The starting design is an 83-residue helical minibinder, rich in glutamate, and its target is a Cro/Cl family transcriptional regulator from an unclassified Methylobacterium. At the outset, the binder has no well-defined position on the target. All structures and binding outcomes here are computed rather than measured.

Target sequence: MYAHQTKLVTEDVLELRREGGRYVRELREAAGLTQRQLAALIKVEFYTFVSQIETGRGRIPPHSYQLWADALGVDVKDFVLDLMQFYDPVTYNILNTDVIARRCLGEAVRTGL

Starting binder: QEELYTQEELVELLLEDEKIKEYFSEREIERYFSEVPYHMGLPPDYPPDPEDVEEFFEDFEEEIEARKEEREEGEEEEEEEEQ

Predicted complex (target, then binder):
Amino acid sequence: MYAHQTKLVTEDVLELRREGGRYVRELREAAGLTQRQLAALIKVEFYTFVSQIETGRGRIPPHSYQLWADALGVDVKDFVLDLMQFYDPVTYNILNTDVIARRCLGEAVRTGL
Amino acid sequence: QEELYTQEELVELLLEDEKIKEYFSEREIERYFSEVPYHMGLPPDYPPDPEDVEEFFEDFEEEIEARKEEREEGEEEEEEEEQ
């Protein structure tokens, strides 16, 4: 079942989600927003969802990534990459192996270092 | 506990809590559960996980506390004087 598959790595995932929550909280504080103000900008009905994301008890929904990035004043691509390390390390590892390799190869060719 | 709860079963569990029942209608609780899968990164029709039940109760308790703080000085203190 889906819930156990996602939640069975809960202790490791929970630790990573706490790190992701701290990252999000730091961005919110840097933007000068309260949790309620952020909830209003991203249009969530229960402000506790923002609190939960910041404490690692939940995650930002993928369909909301752009709204969160806009509200926090950050680049959405960088934001999503950072969040994926915390929220879904298995998918991150699969997707970013090729991206990291291509990035390193591309820079080596361009700079000659 | 590998059994999954239906949304209906969780709504009934939450309504057994007196504090939650005082602050939230059945519809509000149903609406909360319609949003939970998105915040968990799950499909929208994914049944709630029994391991999350305590977290669901904590969500509602935190929301209750936030609503009480918004009312903070007014009404509850007036009622306490009437013992």

Each step alters the template, the best design so far. Residues belong to the binder unless marked as the target's.

## Step 1: Y32S and Y38E

What happens when helix 3 gives up two tyrosines through Y32S and Y38E? The variant ranks lower. Aromatic rings give way to a small polar group and an acid, but neither design docks reliably, so contacts cannot explain the drop.

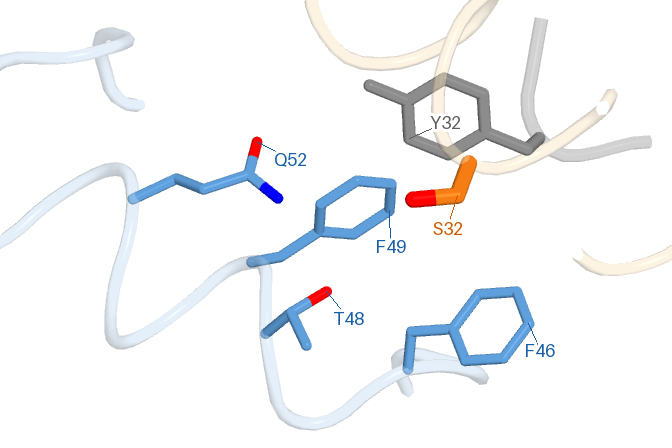
Y32S with target F46, T48, F49 and Q52; in close-ups the old side chain is gray, the new one orange and target residues blue. Throughout, dashed lines are the polar contacts of just the one model drawn; the description keeps to bonds found in a majority of the models.

## Step 2: Y38F and D52R

How does Y38F in helix 3 fare alongside D52R in helix 4? Predicted binding is reduced. One change removes a hydroxyl and the other reverses a charge. With the placement still uncertain, neither can be singled out.

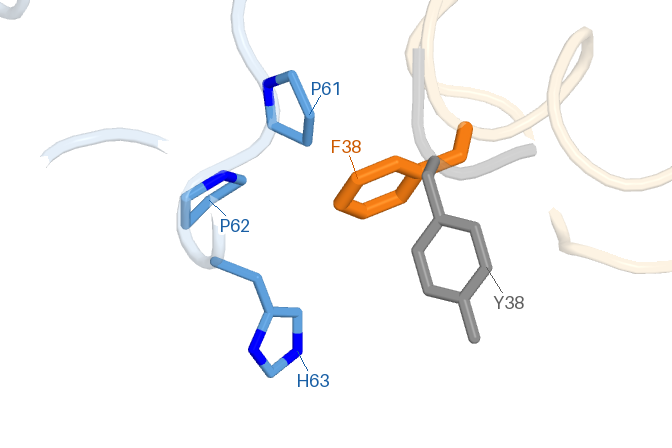
Y38F with target P61, P62 and H63.

## Step 3: L42E and E70T

What do L42E, in the loop between helices 3 and 4, and E70T, in helix 4, do together? The design ranks lower. The loop loses a hydrophobic side chain that might be useful for burial, though there is no dependable interface to confirm this.

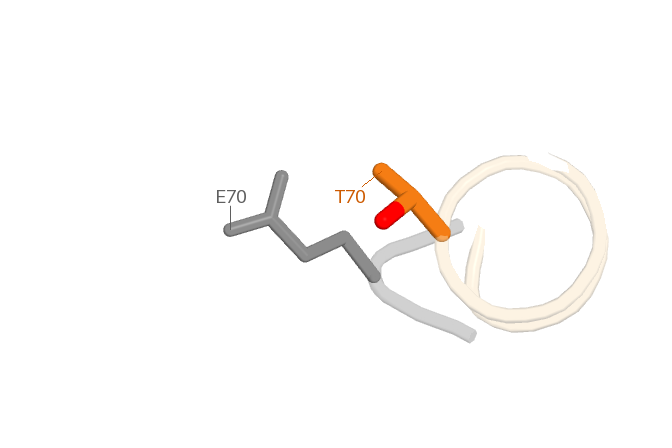
E70T, with no target residue close enough to be drawn.

## Step 4: E2R and P43G

What comes of the loop changes E2R and P43G? They reduce predicted binding. A charge flips near the N terminus, and flexible glycine replaces rigid proline. The binder remains unsettled on the target, leaving the cause open.

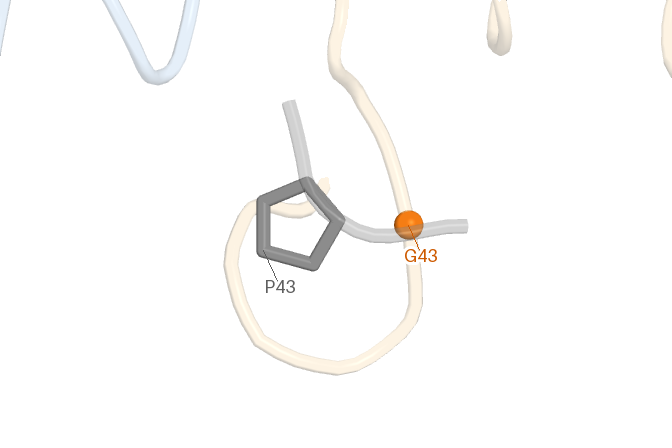
P43G, with no target residue within drawing range.

## Step 5: E35L and D59E

Does it matter if helix 3 takes E35L and helix 4 takes D59E? Predicted binding is essentially unchanged, and the template stays. Making one acid hydrophobic and lengthening another produces no clear binding mode.

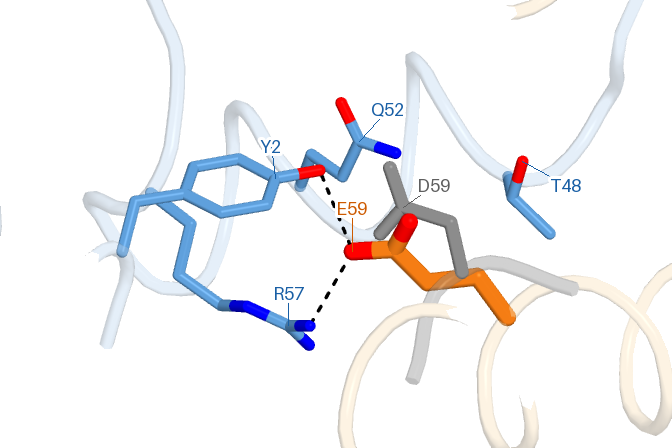
D59E with target Y2, T48, Q52 and R57.

## Step 6: Y46G and E63K

How does the binder respond to Y46G and E63K? It ranks lower. A loop loses an aromatic ring and a helix 4 position turns from negative to positive, with no trustworthy contacts to show which matters.

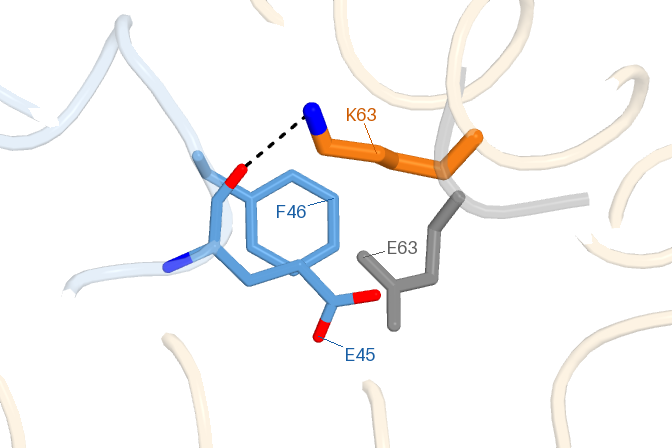
E63K with target E45 and F46.

## Step 7: F24K and D49E

What about F24K and D49E, both in loops? Predicted binding is reduced. Replacing a hydrophobic ring with lysine is chemically more drastic than lengthening an acid, but the uncertain docking cannot separate their effects.

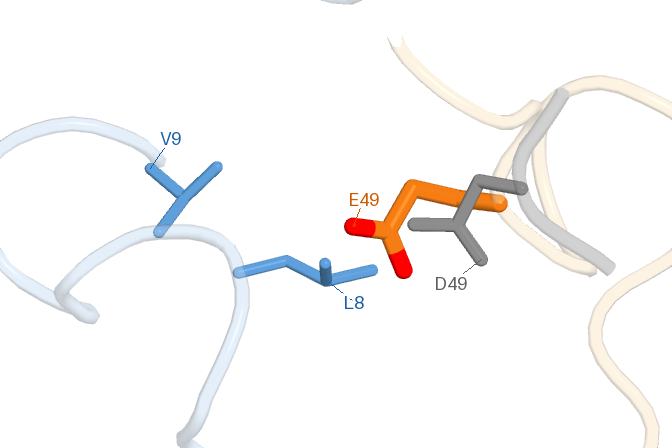
D49E with target L8 and V9.

## Step 8: H39N, L42E, E55N and E58K

What follows from H39N in helix 3, L42E in the next loop, and E55N and E58K in helix 4? The combination ranks lower, again without a settled position. Both variants carrying L42E have fallen behind, although neither tests it alone.

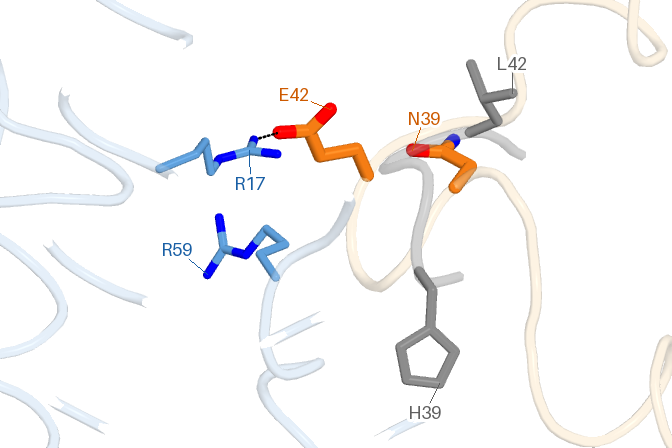
H39N and L42E with target R17 and R59.

## Step 9: Q1V, Y38I, Y46F and E63Q

Where do Q1V, Y38I, Y46F and E63Q leave the design? It ranks below the starting sequence, which is still the template. The N terminus, helix 3 and a loop lose polar groups, and helix 4 loses a charge. No reliable interface emerges to explain the result.

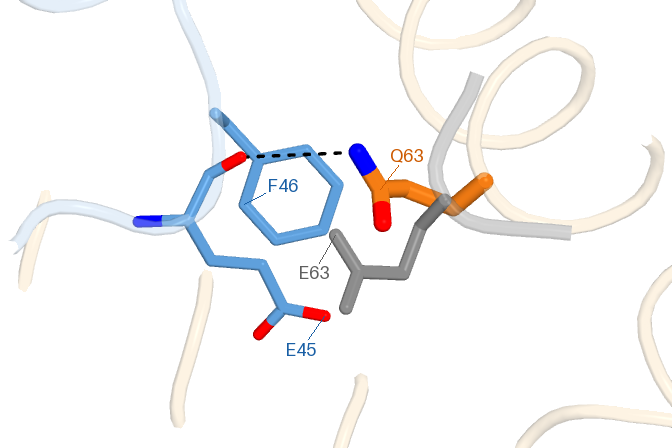
E63Q with target E45 and F46.

## Step 10: E35Q and D49T

What is the effect of removing two acids, with E35Q in helix 3 and D49T in the following loop? Predicted binding is improved, and this becomes the template.

The binder now has a defined position, with helices 3 and 4 against the target. Q35 lightly brushes target K43, V44, E45 and F49, while T49 makes no lasting contact. Less repulsion from target E45 may contribute. However, E35L also removed that charge in step 5 without a gain, so glutamine's polar amide or the accompanying changes may matter too.

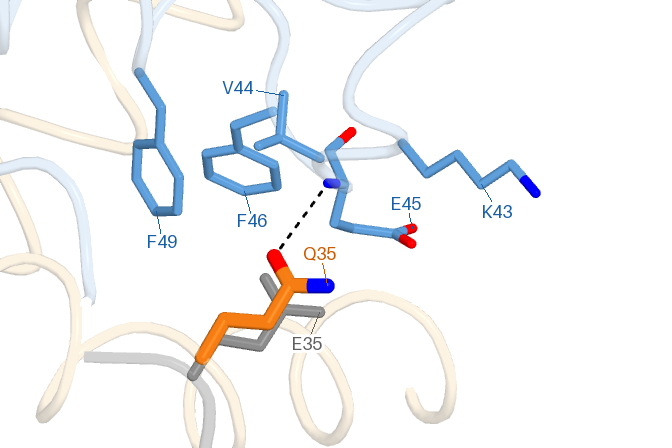
E35Q with target K43, V44, E45, F46 and F49.

## Step 11: F24A, Y32W, D59S and E63N

How does this template take F24A, Y32W, D59S and E63N? Predicted binding is sharply reduced, and the defined position is lost.

All four sites touch the target in the template. Loop residue F24 rests on target F46, and Y32 in helix 3 lies against target F46 and F49. In helix 4, D59 forms a hydrogen bond with target Q52 and a salt bridge with target R57. E63 meets target F46 and hydrogen-bonds to the backbone and side chain of target T48. Reshaping the aromatic contacts while shortening and neutralizing both acids probably removes too much at once.

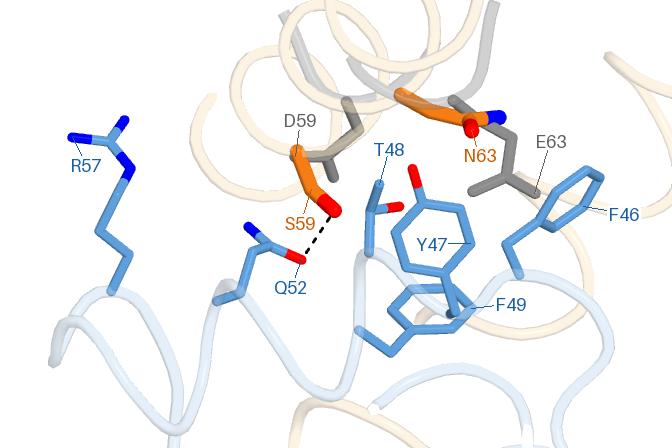
D59S and E63N with target F46, Y47, T48, F49, Q52 and R57.

## Step 12: E28M and A66H

What do E28M in helix 3 and A66H in helix 4 bring? The variant ranks lower and is set aside.

M28 removes a negative charge beside target E45 and only grazes that residue and target F46. A66 sits against target Y47, and the larger H66 also reaches target R36. Elsewhere, Q35, H39 and E63 gain contacts with target F49, P61 and Y47 respectively, but H39 loses its hydrogen bond to target Q52 and its packing with target I53 and G58. Those losses may outweigh the gains.

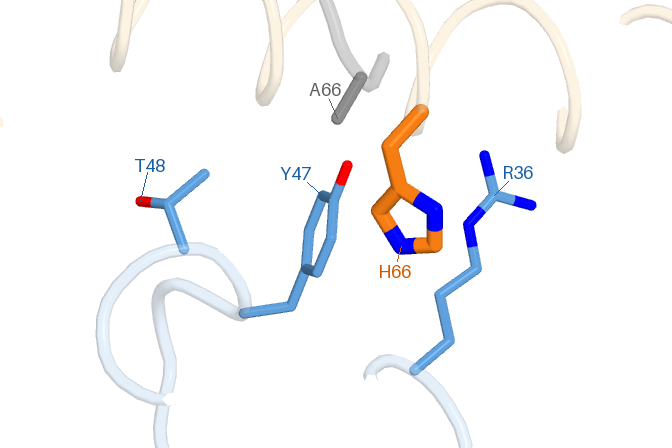
A66H with target R36, Y47 and T48.

## Step 13: I29L, V36L, H39N and E62L

What happens with I29L, V36L and H39N in helix 3, plus E62L in helix 4? The design ranks higher, and all four changes carry forward.

The binder shifts on the target. L36 reaches target F49, where the shorter valine had no steady contact, while position 29 stays out of the interface. N39 keeps contact with target F49 but gives up the histidine's links to target Q52, I53, G58 and R59. L62 trades a hydrogen bond to target Q52 and a salt bridge to target R57 for packing against target T48.

Y32 now hydrogen-bonds to target Q52, and Q35 bonds to target E45 while leaning on target F49. F24 and F60 leave target F46, and Y38 leaves target P61. Better enclosure of the target F49 ring plausibly pays for the losses, though no single change can be credited.

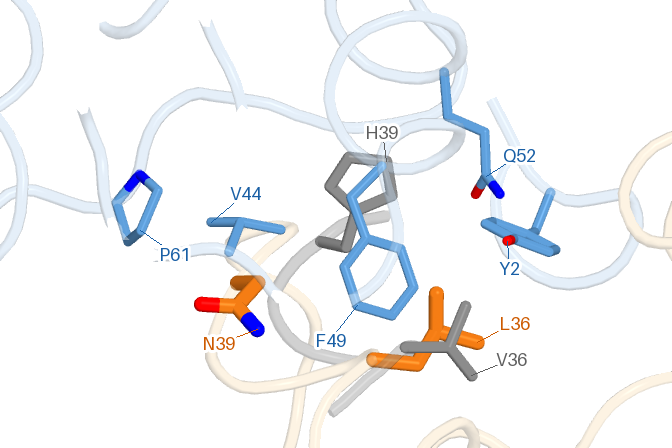
H39N and V36L with target Y2, V44, F49, Q52 and P61.

## Step 14: Y32S and L36F

What if helix 3 loses one ring and gains another, through Y32S and L36F? It ranks far lower and no longer docks reliably.

In the template, both positions press against target F49, and Y32 also touches target F46 and hydrogen-bonds to target Q52. Serine is probably too short to do the tyrosine's work, and phenylalanine may crowd the space that leucine fills. Y32S was also part of the decline in step 1.

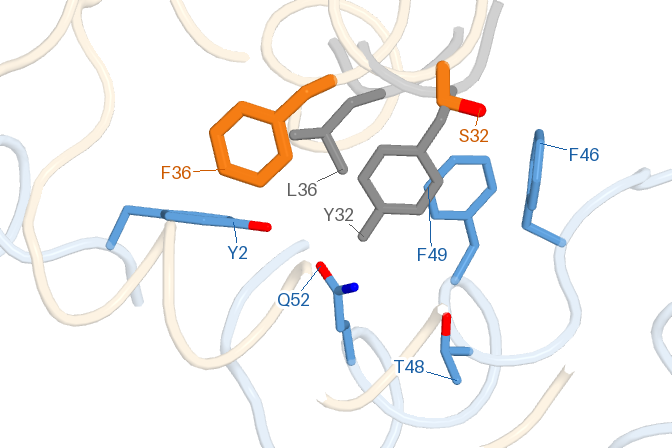
Y32S and L36F with target Y2, F46, T48, F49 and Q52.

## Step 15: P47L and D52E

How do P47L in the loop and D52E in helix 4 perform? They improve predicted binding and join the template.

P47 only skims target H4, and L47 has no persistent partner. E52, like the aspartate before it, lies against target Y2 and hydrogen-bonds to the backbone of target A3. Its extra length may ease that geometry, but the contacts alone do not explain the gain.

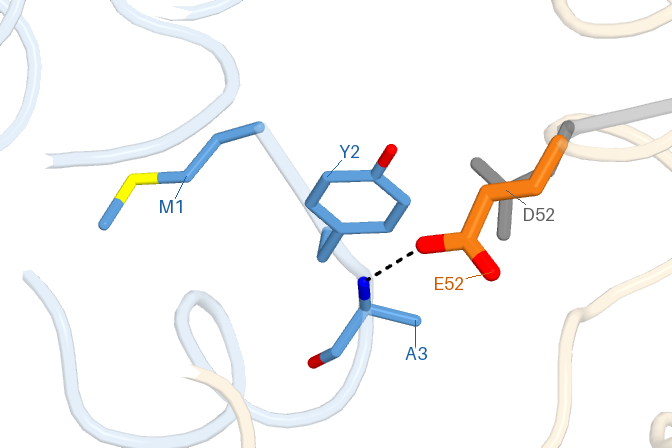
D52E with target M1, Y2 and A3.

## Step 16: R31Y, Q35E, E55R and D59H

What results from altering charges with R31Y and Q35E in helix 3 and E55R and D59H in helix 4? Predicted binding is greatly reduced, and the placement becomes uncertain.

The template meets target E45 with a salt bridge from R31 and a hydrogen bond from Q35. E55 and D59 both pair with target R57, and D59 also engages target T48 and Q52. The variant removes these complementary charges and puts like charges at positions 35 and 55, which probably turns attraction into repulsion.

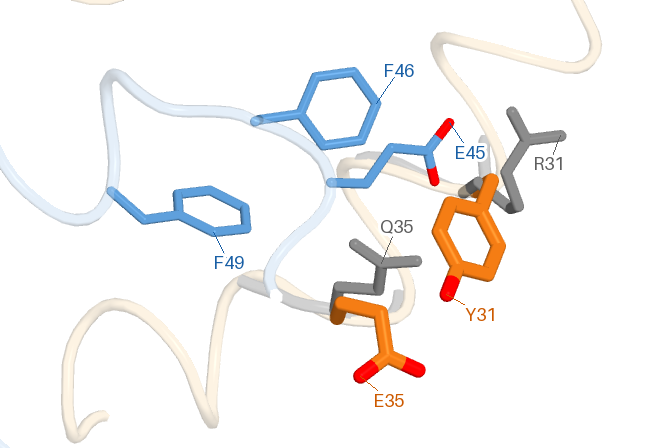
R31Y and Q35E with target E45, F46 and F49.

## Step 17: E63D and R67F

What do E63D and R67F do in helix 4? This pair ranks far below the template.

E63 lies along target F46, Y47 and T48, hydrogen-bonding to the backbone of the latter two and to the threonine's hydroxyl. D63 keeps none of this. R67 only grazes target F46, and F67 finds no steady partner. R31 and Q35 gain some packing, but E55 loses its salt bridge to target R57 and D59 its contact with target T48. Since aspartate keeps the charge but is a carbon shorter, reach seems important at position 63.

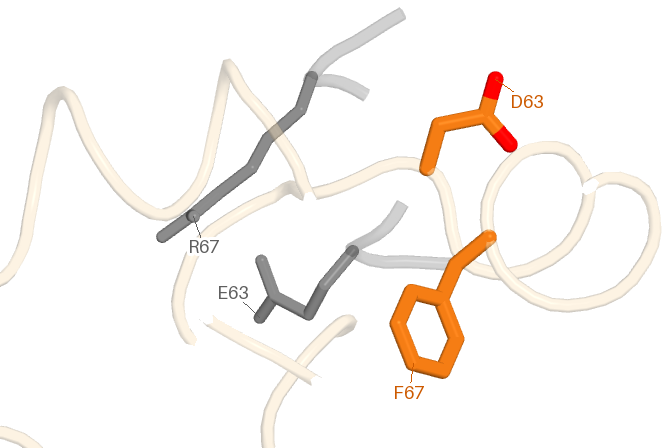
E63D and R67F, with no target residue near enough to be drawn.

## Step 18: E28M and F56I

How does E28M in helix 3 fare when paired with F56I in helix 4? The design ranks higher and becomes the template.

M28 removes the like charge near target E45 and lightly touches target F46. F56 rests against target Y2, whereas the smaller I56 only brushes target Y2 and R57. F24 regains target F46 and Y46 gains a hydrogen bond to the backbone of target A3, while the L62 backbone loses one to target Y47. Reduced repulsion may help, but E28M was in a lower-ranked pair in step 12, so any benefit appears to depend on the rest of the design.

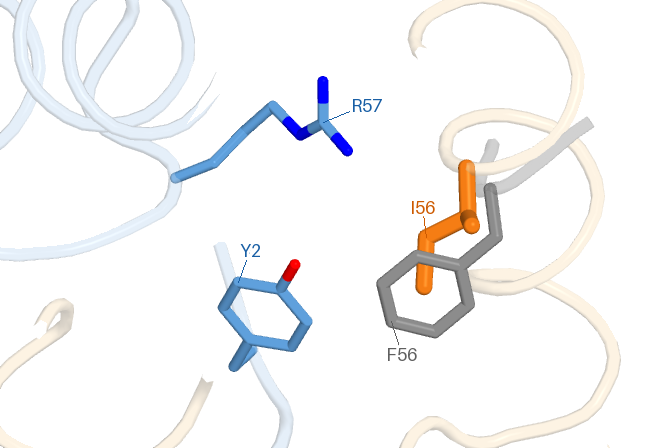
F56I with target Y2 and R57.

## Step 19: E63D and A66H

What happens when helix 4 combines E63D with A66H? Predicted binding is reduced, so the template stays.

D63 still touches target Y47 but loses the glutamate's hydrogen bonds and its contacts with target F46 and T48. A66 fits against target R36 and Y47, while H66 keeps only the arginine. E70 replaces E69 in a salt bridge with target R36, and L62 leaves target T48. Both changes have appeared in other lower-ranked pairs, suggesting that position 63 suits a longer acid and position 66 a small residue, though neither is tested alone.

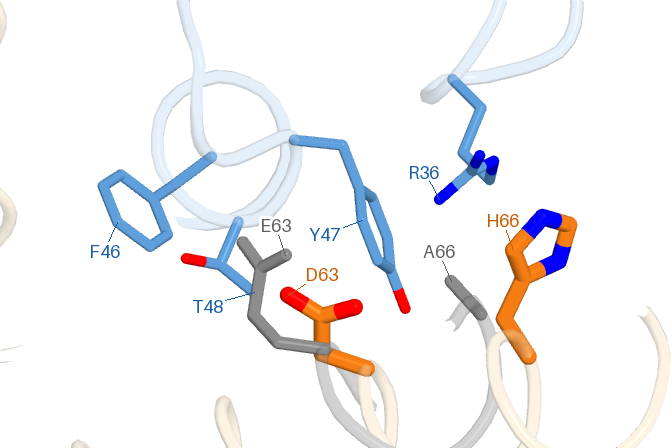
E63D and A66H with target R36, F46, Y47 and T48.

## What the target wants

The best design comes from step 18 and ranks far higher than the start, with a confidently predicted interface. It carries E28M, I29L, E35Q, V36L, H39N, P47L, D49T, D52E, F56I and E62L.

Final binder: QEELYTQEELVELLLEDEKIKEYFSERMLERYFSQLPYNMGLPPDYLPTPEEVEEIFEDFELEIEARKEEREEGEEEEEEEEQ

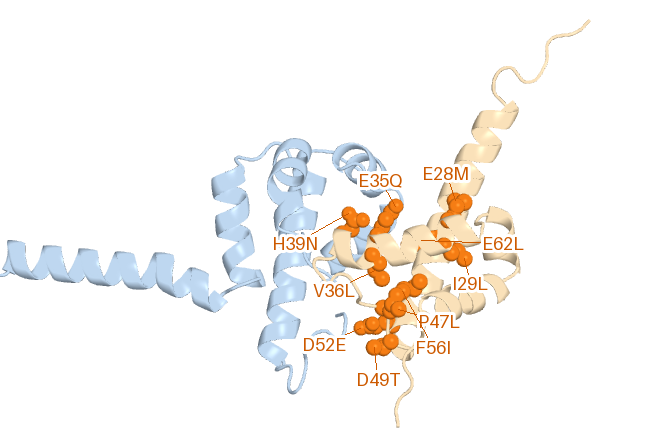
The whole final complex, with the target pale blue, the binder pale orange and side chains that differ from the start as orange spheres.

Because the changes always come in groups, preferences at single positions are inferences. The predictions favor a hydrophobic cover for target F46 and F49, built from aromatic F24 and Y32 and aliphatic L36 and M40. Y32 adds a hydrogen bond to target Q52, M40 pairs backbone to backbone with target R59, and nearby Y38 engages target H63. At the target's N terminus, L42, P43 and Y46 supply packing, while Y46 and E52 hydrogen-bond to the backbone of target A3.

Around this core, the predictions favor complementary polar groups: positive R31 and neutral Q35 toward target E45, acidic E55 and D59 toward target R57, and acidic E69 toward target R36. Position 63 does best as a glutamate, long enough to reach the backbone of target Y47 and T48, flanked by hydrophobic L62 and small A66.

They disfavor acids facing target E45, loss of the acids at 55 and 59, replacement of Y32, bulky rings at 36 or 66, and a shorter side chain at 63, even one with the same charge.